Swapping residues in a minibinder against a Clan AA aspartic protease

The target is a bacterial Clan AA aspartic protease.

Target sequence: MFLKGHITEDLEPILNDLFILGKSGSKLPLHAILDTGFNGELALPMKLKSSSQLSPLGVKSFELANGQIVQQEIFLATLLIDKKRFPVEATLTHSTTALIGMELIRNRVSIFNLKTNKISVR

Starting binder sequence: MEREEFSEKFLRAIDKYLKDPDHKEVLKRLLRDFKKGDDPEEGLKRFLRAVYEIAGDNNLPELAEAFKKIEDEYLKQ

Folding the sequences together gives this model.
């Protein structure tokens, strides 16, 4: 089992027990959604930027739905999942909710069970 | 052609010098921006920065040396 989560009354697929590595080596809890509409790996809330262990990698261009091209800073970060460290590419978001995207689960089976309100990624 | 050739060189170096499968996976994901991305030069920069960061964090000087040689060869094109 790679990731576990639950589906809220508002149909938000929230991941359980997800953390990011902090600058002091601490575990910083993430309130994160598994978002099939996000093609990256991690979108990290801006409020966690200063406390997280991030390594700048440069910038990447993204096309918005309206056709505009924007650039975002890209970082190497470390997710902590079930006592394991997973290095990931991260962008920043102004939301307080982190996003886990399709790139992180690309080679895995994901199940969204709306009868039991459970999420699993194997 | 050059992107494909050098992508293969980078992939072989990832497999040769890294043992941690999670480091291999993140580097292979970043390499796709060089191999298939719209901006291969920026993709390569992000990829190599991640390689050197992982090499430093994990005390893997042979990884850093191998990738520097491949980078130098690519930039001479």
């Amino acid at each position: 089992m790679f990731l576990k989560g639950h589906i809220t009354e508002d149909l938000e697929p929230i991941l359980n027990d997800l953390f990011i590595l902090g600058k002091s080596g601490s575990k910083l809890p993430l309130h994160a959604i598994l978002d099939t509409g996000f093609n990256g790996e991690l979108a990290l809330p801006m409020k966690l930027k200063s406390s997280s262990q991030l390594s700048p990698l440069g910038v990447k261009s993204f096309e918005l739905a309206n056709g505009q091209i924007v650039q975002q800073e890209i970082f190497l970060a470390t997710l902590l999942i079930d006592k394991k460290r997973f290095p990931v590419e991260a962008t920043l978001t102004h939301s307080t909710t982190a996003l886990i995207g399709m790139e992180l689960i690309r080679n895995r089976v994901s199940i969204f069970n709306l009868k039991t309100n459970k999420i699993s990624v194997r | 052609m050059e992107r494909e050739e050098f992508s293969e060189k980078f992939l072989r170096a990832i497999d040769k010098y890294l043992k941690d499968p999670d480091h291999k996976e993140v580097l292979k994901r970043l390499l796709r921006d060089f191999k298939k991305g719209d901006d291969p030069e920026e993709g390569l920069k992000r990829f190599l920065r991640a390689v050197y960061e992982i090499a430093g964090d994990n005390n893997l000087p042979e990884l850093a040396e191998a990738f520097k040689k491949i980078e130098d060869e690519y930039l001479k094109q």

Every structure and effect described here is a computer prediction, not a measurement.

The first trial, Arg29Trp, is predicted to weaken binding. The binder's Arg29 forms a salt bridge with target Glu41, lies against Glu103 and hydrogen bonds to the Pro87 backbone. With tryptophan there is no reliable pose, plausibly because a bulky neutral ring suits this acidic patch poorly. The starting design remains the incumbent.

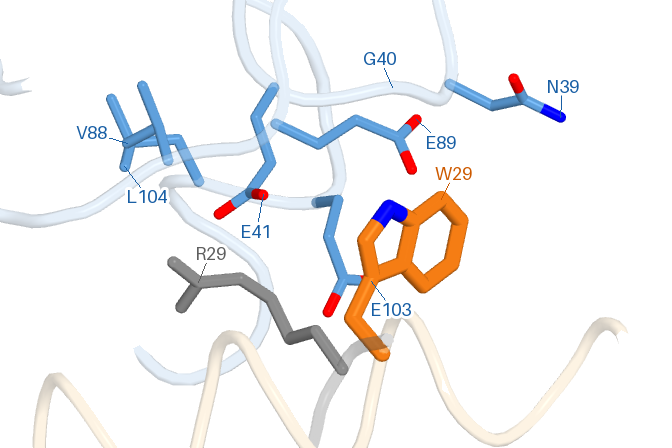
Arg29Trp near target Glu41, Glu89 and Glu103, with the old side chain in gray, the new one in orange and target residues in blue. Dashes in these pictures mark polar contacts in a single prediction; the text follows the consensus of the predictions, so the two can differ.

With Arg29Lys + Arg49Asn, the modelled interface improves greatly. Lys29 keeps the bridge to target Glu41 and trades the Pro87 backbone bond for one to the Glu103 backbone. Asn49 touches target Leu57 and bonds to its backbone, just as arginine did. Elsewhere, binder Asp22 gains a salt bridge to target Lys84. Neither swap can take the credit alone, and both enter the new incumbent.

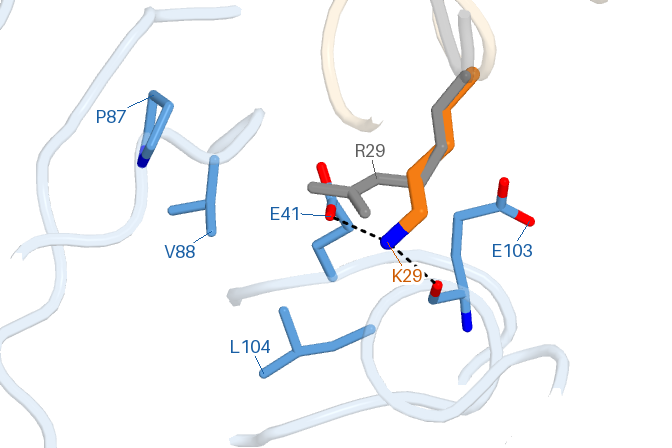
Arg29Lys with target Glu41, Pro87 and Glu103.

Arg46Phe + Ala50Val is expected to be a much weaker binder. The binder's Arg46 lies across target Leu57, Gly58, Lys60 and Ile74 and hydrogen bonds to the Val59 backbone, while Ala50 rests on Leu57. The variant has no dependable placement. Phenylalanine cannot donate that bond and valine may crowd Leu57, so either could be responsible. Both are dropped.

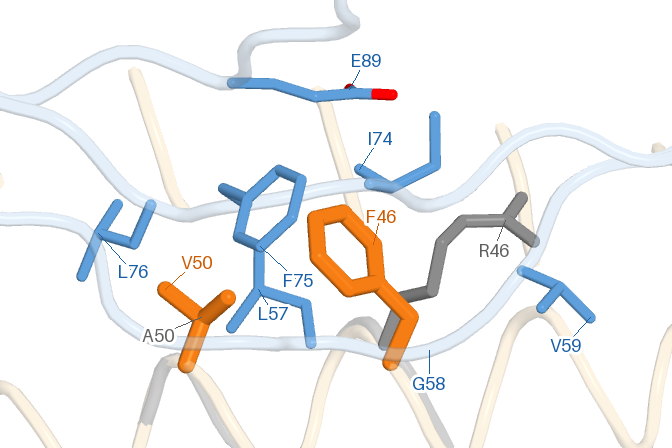
Arg46Phe + Ala50Val laid onto the earlier pose, with target Leu57, Val59 and Ile74.

Val26Phe is predicted to strengthen binding. The binder's valine reaches only target Pro87 and Val88, whereas the ring also reaches Leu76 and Glu89, probably covering this largely nonpolar surface more fully. Binder Arg46 also picks up a salt bridge to Glu89. Phe26 joins the incumbent.

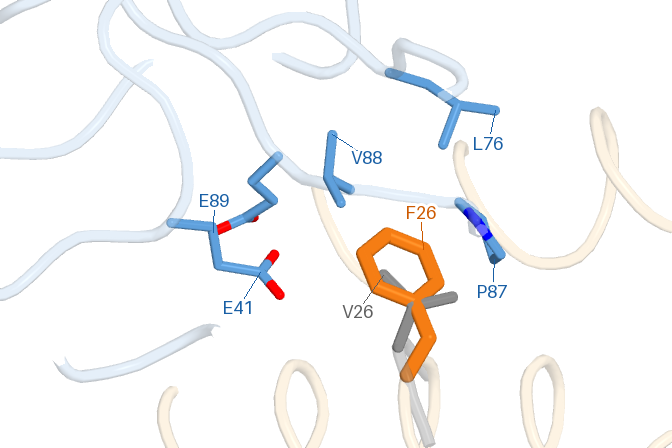
Val26Phe with target Leu76, Pro87, Val88 and Glu89.

Under Arg46Trp + Glu53Leu, the modelled interface deteriorates sharply. Trp46 covers much the same target surface, but loses the Val59 backbone bond and has only a hydrogen bond to Glu89 in place of the salt bridge. Leu53 adds contact with target Leu57 but gives up a hydrogen bond to Ser55. Added greasy contact apparently cannot replace these polar links, so the incumbent stays.

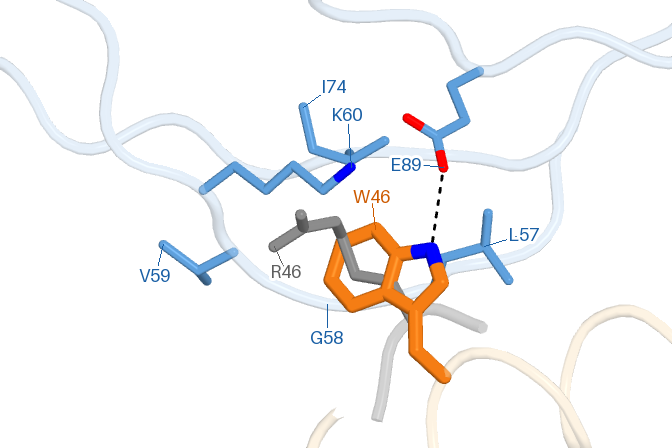
Arg46Trp with target Leu57, Val59, Lys60 and Glu89.

Asp22Glu is predicted to be neutral. Both acids pair with target Lys84 and lie against Phe86, so the extra methylene seems to add little. The binder keeps Asp22.

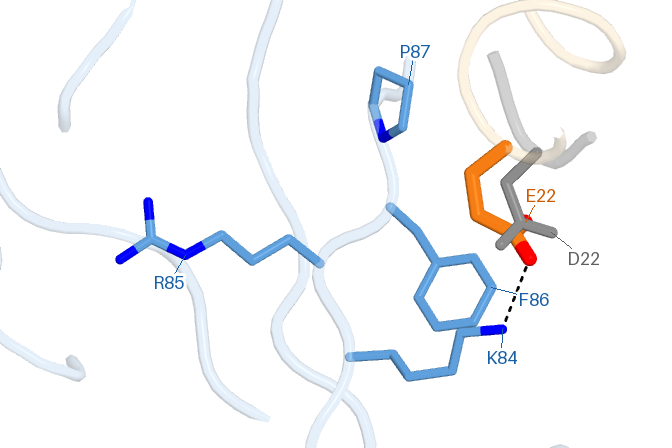
Asp22Glu with target Lys84 and Phe86.

The next trial, Lys29Arg + Arg46Tyr, is predicted to be deleterious. Arg29 forms salt bridges with target Glu41, Glu89 and Glu103, which looks attractive. Tyr46, however, lacks the Val59 backbone bond and offers Glu89 a neutral hydroxyl instead of a positive charge. That loss is the likelier cause, and neither swap is kept.

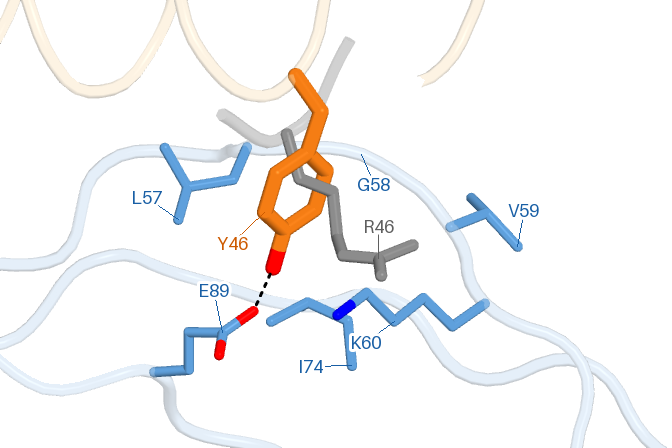
Arg46Tyr with target Val59, Ile74 and Glu89.

Asp33Glu + Arg46Tyr is predicted to weaken binding severely. Binder Glu33, like the aspartate, pairs with target Lys60 while sitting near the negative Glu89. Tyr46 again gives up arginine's backbone bond and salt bridge. The larger drop hints that Glu33 has a cost too, though position 29 also differs from the previous trial. The incumbent holds.

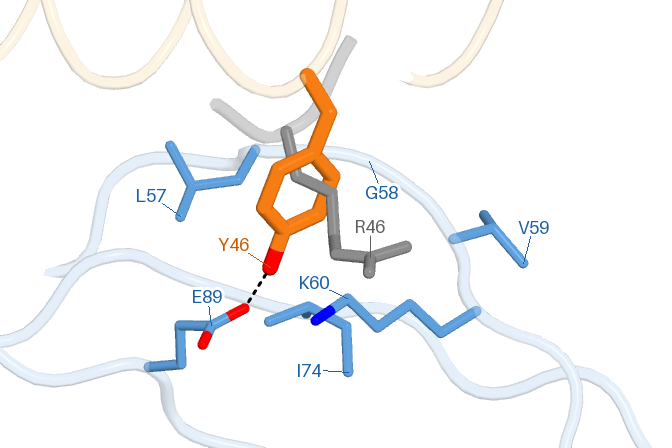
Arg46Tyr with target Leu57, Lys60 and Glu89.

Leu30Phe + Glu42Lys is expected to give a weaker binder. Phe30 keeps leucine's contact with target Glu89 and adds Leu57. The incumbent's Glu42 lies along target Val59 and Lys60 and hydrogen bonds to Ser61 and Gln71, but lysine only grazes Gln71, perhaps repelled by Lys60. Binder Asp33 also loses its bridge to Lys60. The pair is discarded.

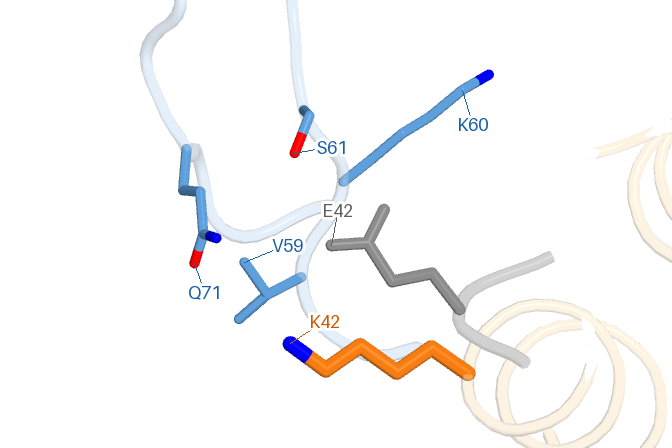
Glu42Lys with target Lys60, Ser61 and Gln71.

Lys29Arg on its own leaves predicted binding about the same. Arginine keeps the bridge to target Glu41 and moves its backbone bond from Glu103 to Pro87. Either positive side chain appears to serve, which points to Tyr46 as the problem in Lys29Arg + Arg46Tyr. It also hints that Asn49 mattered in the earlier gain, although the background has since changed. Lys29 stays.

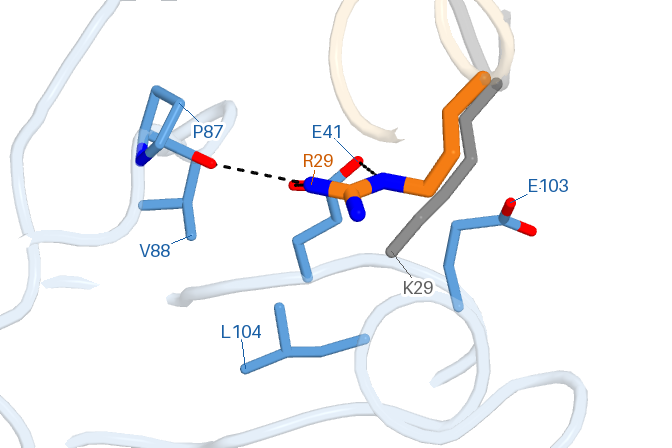
Lys29Arg with target Glu41, Pro87 and Glu103.

Asp33Trp is predicted to be strongly deleterious. It replaces the binder's salt bridge to target Lys60 with a large uncharged ring, and no trustworthy pose emerges. Lost charge pairing and added bulk are both plausible causes. Asp33 is retained.

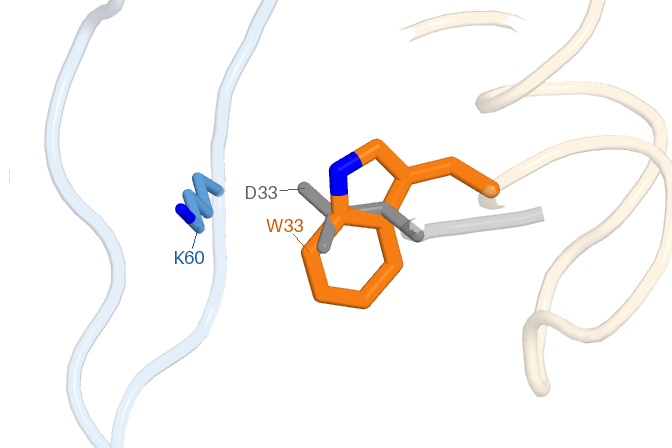
Asp33Trp with target Lys60.

With Glu25Lys + Leu30Gly, the modelled interface deteriorates. Binder Glu25 only skims target Arg106 and Arg108, while Lys25 bonds to the Arg122 backbone but puts a positive charge beside Arg108. Gly30 loses leucine's contact with Glu89 and may loosen its helix. The binder shifts, taking its Phe26 off target Leu76 and Glu89. Neither swap goes forward.

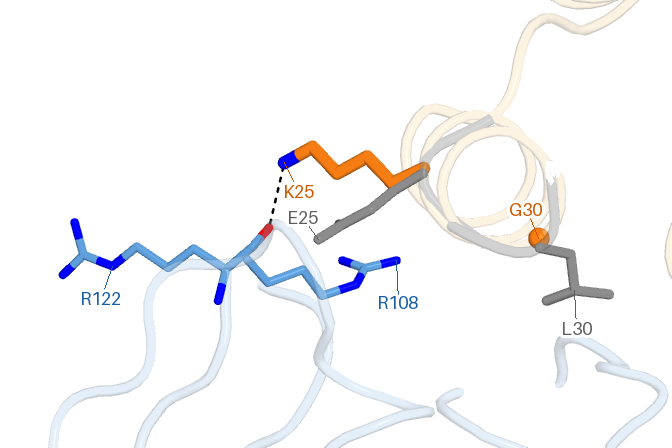
Glu25Lys + Leu30Gly, with the old binder laid onto the new pose, near target Arg108 and Arg122.

Phe26Tyr is predicted to weaken binding. The binder moves, and the tyrosine hydrogen bonds to target Glu41 and the Pro87 backbone while leaving Leu76 and Glu89. Satisfying the hydroxyl may draw the ring away from a better seat, so the incumbent keeps phenylalanine.

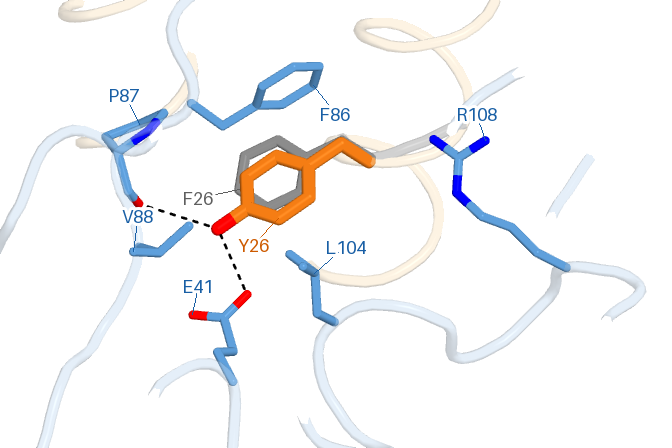
Phe26Tyr, with the old binder laid onto the new pose, near target Glu41, Pro87 and Val88.

Lys29Ala + Arg32Lys is also expected to be a weaker binder. Ala29 touches target Arg106 but loses the Glu41 salt bridge and the Glu103 contacts. Binder Arg32 lies against Arg106 despite their like charges, whereas Lys32 just brushes Asn107. Losing the charge at 29 is a reasonable explanation, though not an isolated one. The incumbent is unchanged.

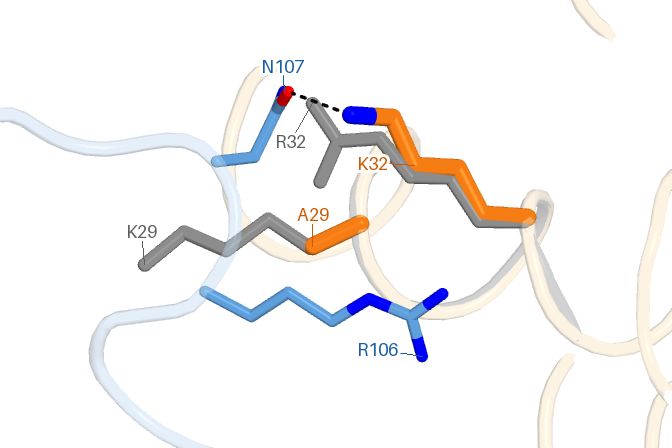
Lys29Ala + Arg32Lys, with the old binder laid onto the new pose, near target Arg106 and Asn107.

The trial of Leu30Lys + Glu53Ala is predicted to be deleterious. Lys30 gains a salt bridge to target Glu89 but sits near the positive Lys60. Ala53 loses the hydrogen bond to target Ser55 and hardly reaches Leu76. The new bridge seemingly fails to offset these costs, and both swaps are set aside.

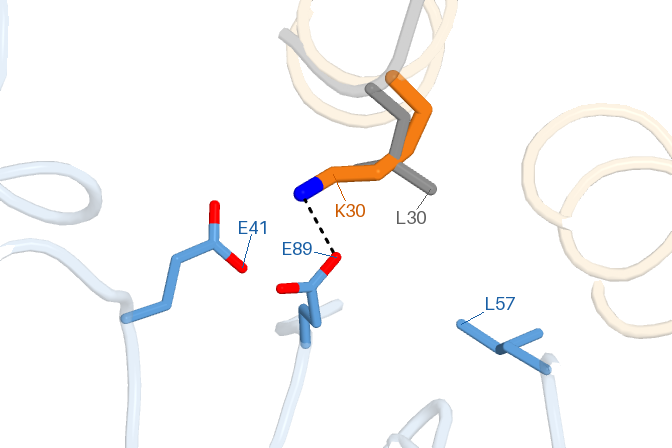
Leu30Lys with target Glu41, Leu57 and Glu89.

Arg46Glu is predicted to weaken binding drastically. The binder loses arginine's packing across target Leu57, Gly58, Lys60 and Ile74, along with the Val59 backbone bond. The salt bridge to Glu89 becomes a meeting of like charges, and the pose shifts. This single swap is the clearest evidence for Arg46, which stays.

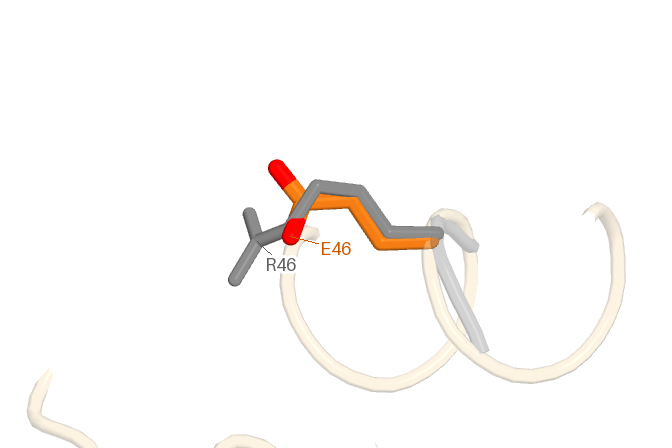
Arg46Glu, with the old binder laid onto the new pose and no target residue close enough to draw.

For Asp22Val + Glu42Asp, the modelled interface improves. Val22 gives up the salt bridge to target Lys84 but rests on both Phe86 and Pro87, a natural setting for a nonpolar side chain. Asp42 loses glutamate's hydrogen bonds to target Ser61 and Gln71 and makes only faint contact, so its contacts do not explain the gain. Both swaps pass into the incumbent.

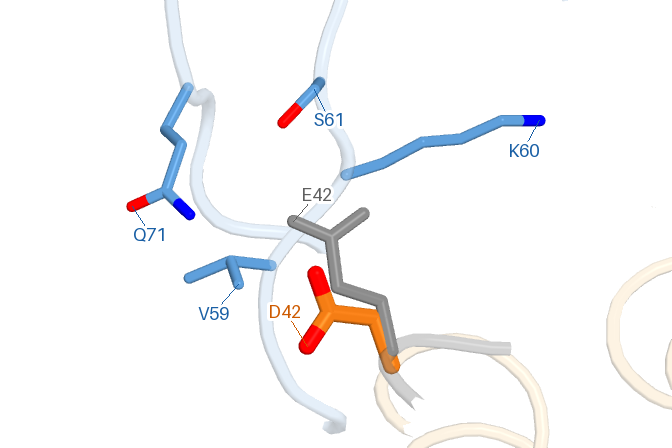
Glu42Asp with target Val59, Ser61 and Gln71.

His23Phe + Asp33Glu is expected to bind more weakly. Binder Phe23 touches target Pro87 as histidine does, and Glu33 has the same neighbours as aspartate, Lys60 and Glu89. These contacts leave the decline unexplained, and the pair is not adopted.

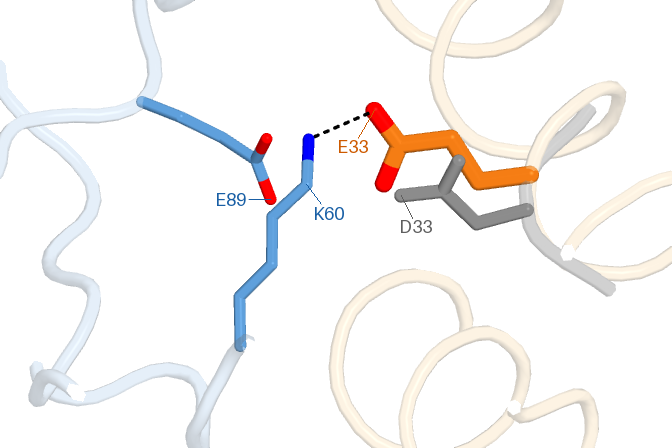
Asp33Glu with target Lys60 and Glu89.

Val22Glu is predicted to be deleterious. The binder regains a salt bridge to target Lys84 and keeps Phe86, but loses contact with Pro87. Since aspartate and glutamate performed alike here earlier, this suggests that valine contributed to the last gain and that nonpolar packing is worth more here than the bridge. Val22 remains.

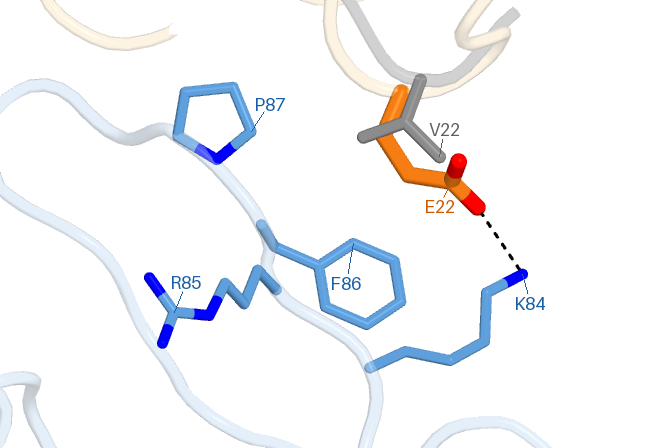
Val22Glu with target Lys84, Phe86 and Pro87.

The best design overall carries Asp22Val + Val26Phe + Arg29Lys + Glu42Asp + Arg49Asn. It has a confidently modelled interface and is predicted to bind much more strongly than the starting design.

Final binder sequence: MEREEFSEKFLRAIDKYLKDPVHKEFLKKLLRDFKKGDDPEDGLKRFLNAVYEIAGDNNLPELAEAFKKIEDEYLKQ

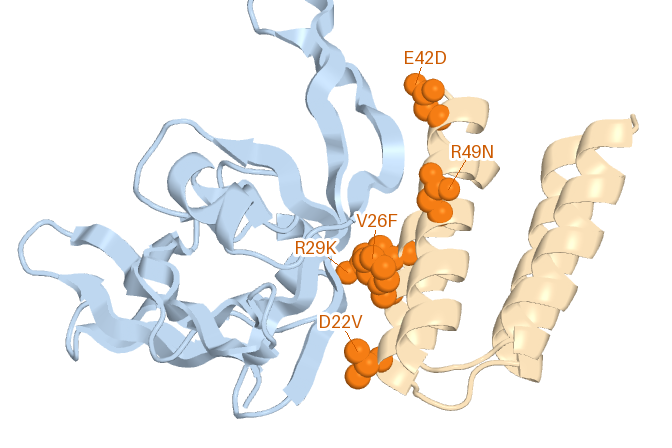
The final complex, with the target in pale blue, the binder in pale orange and side chains that differ from the start as orange spheres.

Against this target, the predictions favor nonpolar packing next to well-placed charges. On the binder's second helix, that means valine at 22 on target Phe86 and Pro87, and phenylalanine at 26 spanning Leu76, Pro87, Val88 and Glu89. Position 29 does best with lysine or arginine facing target Glu41 and Glu103, and 33 with aspartate facing Lys60.

On the third helix, the predictions favor arginine at 46, which combines packing, a bond to the target's Val59 backbone and a salt bridge to Glu89. Binder Asn49 and Ala50 on target Leu57, and Glu53 on Ser55, complete that side. These three were changed only in pairs, so their individual value is less certain, as is that of His23, Leu30, Arg32 and Asp42.

The predictions disfavor tryptophan at 29 or 33, tyrosine at 26 and glutamate at 46, and every variant with an aromatic at 46 or glutamate at 33 also fares worse. An extra salt bridge is no guarantee of better predicted binding when it displaces good packing or a backbone hydrogen bond.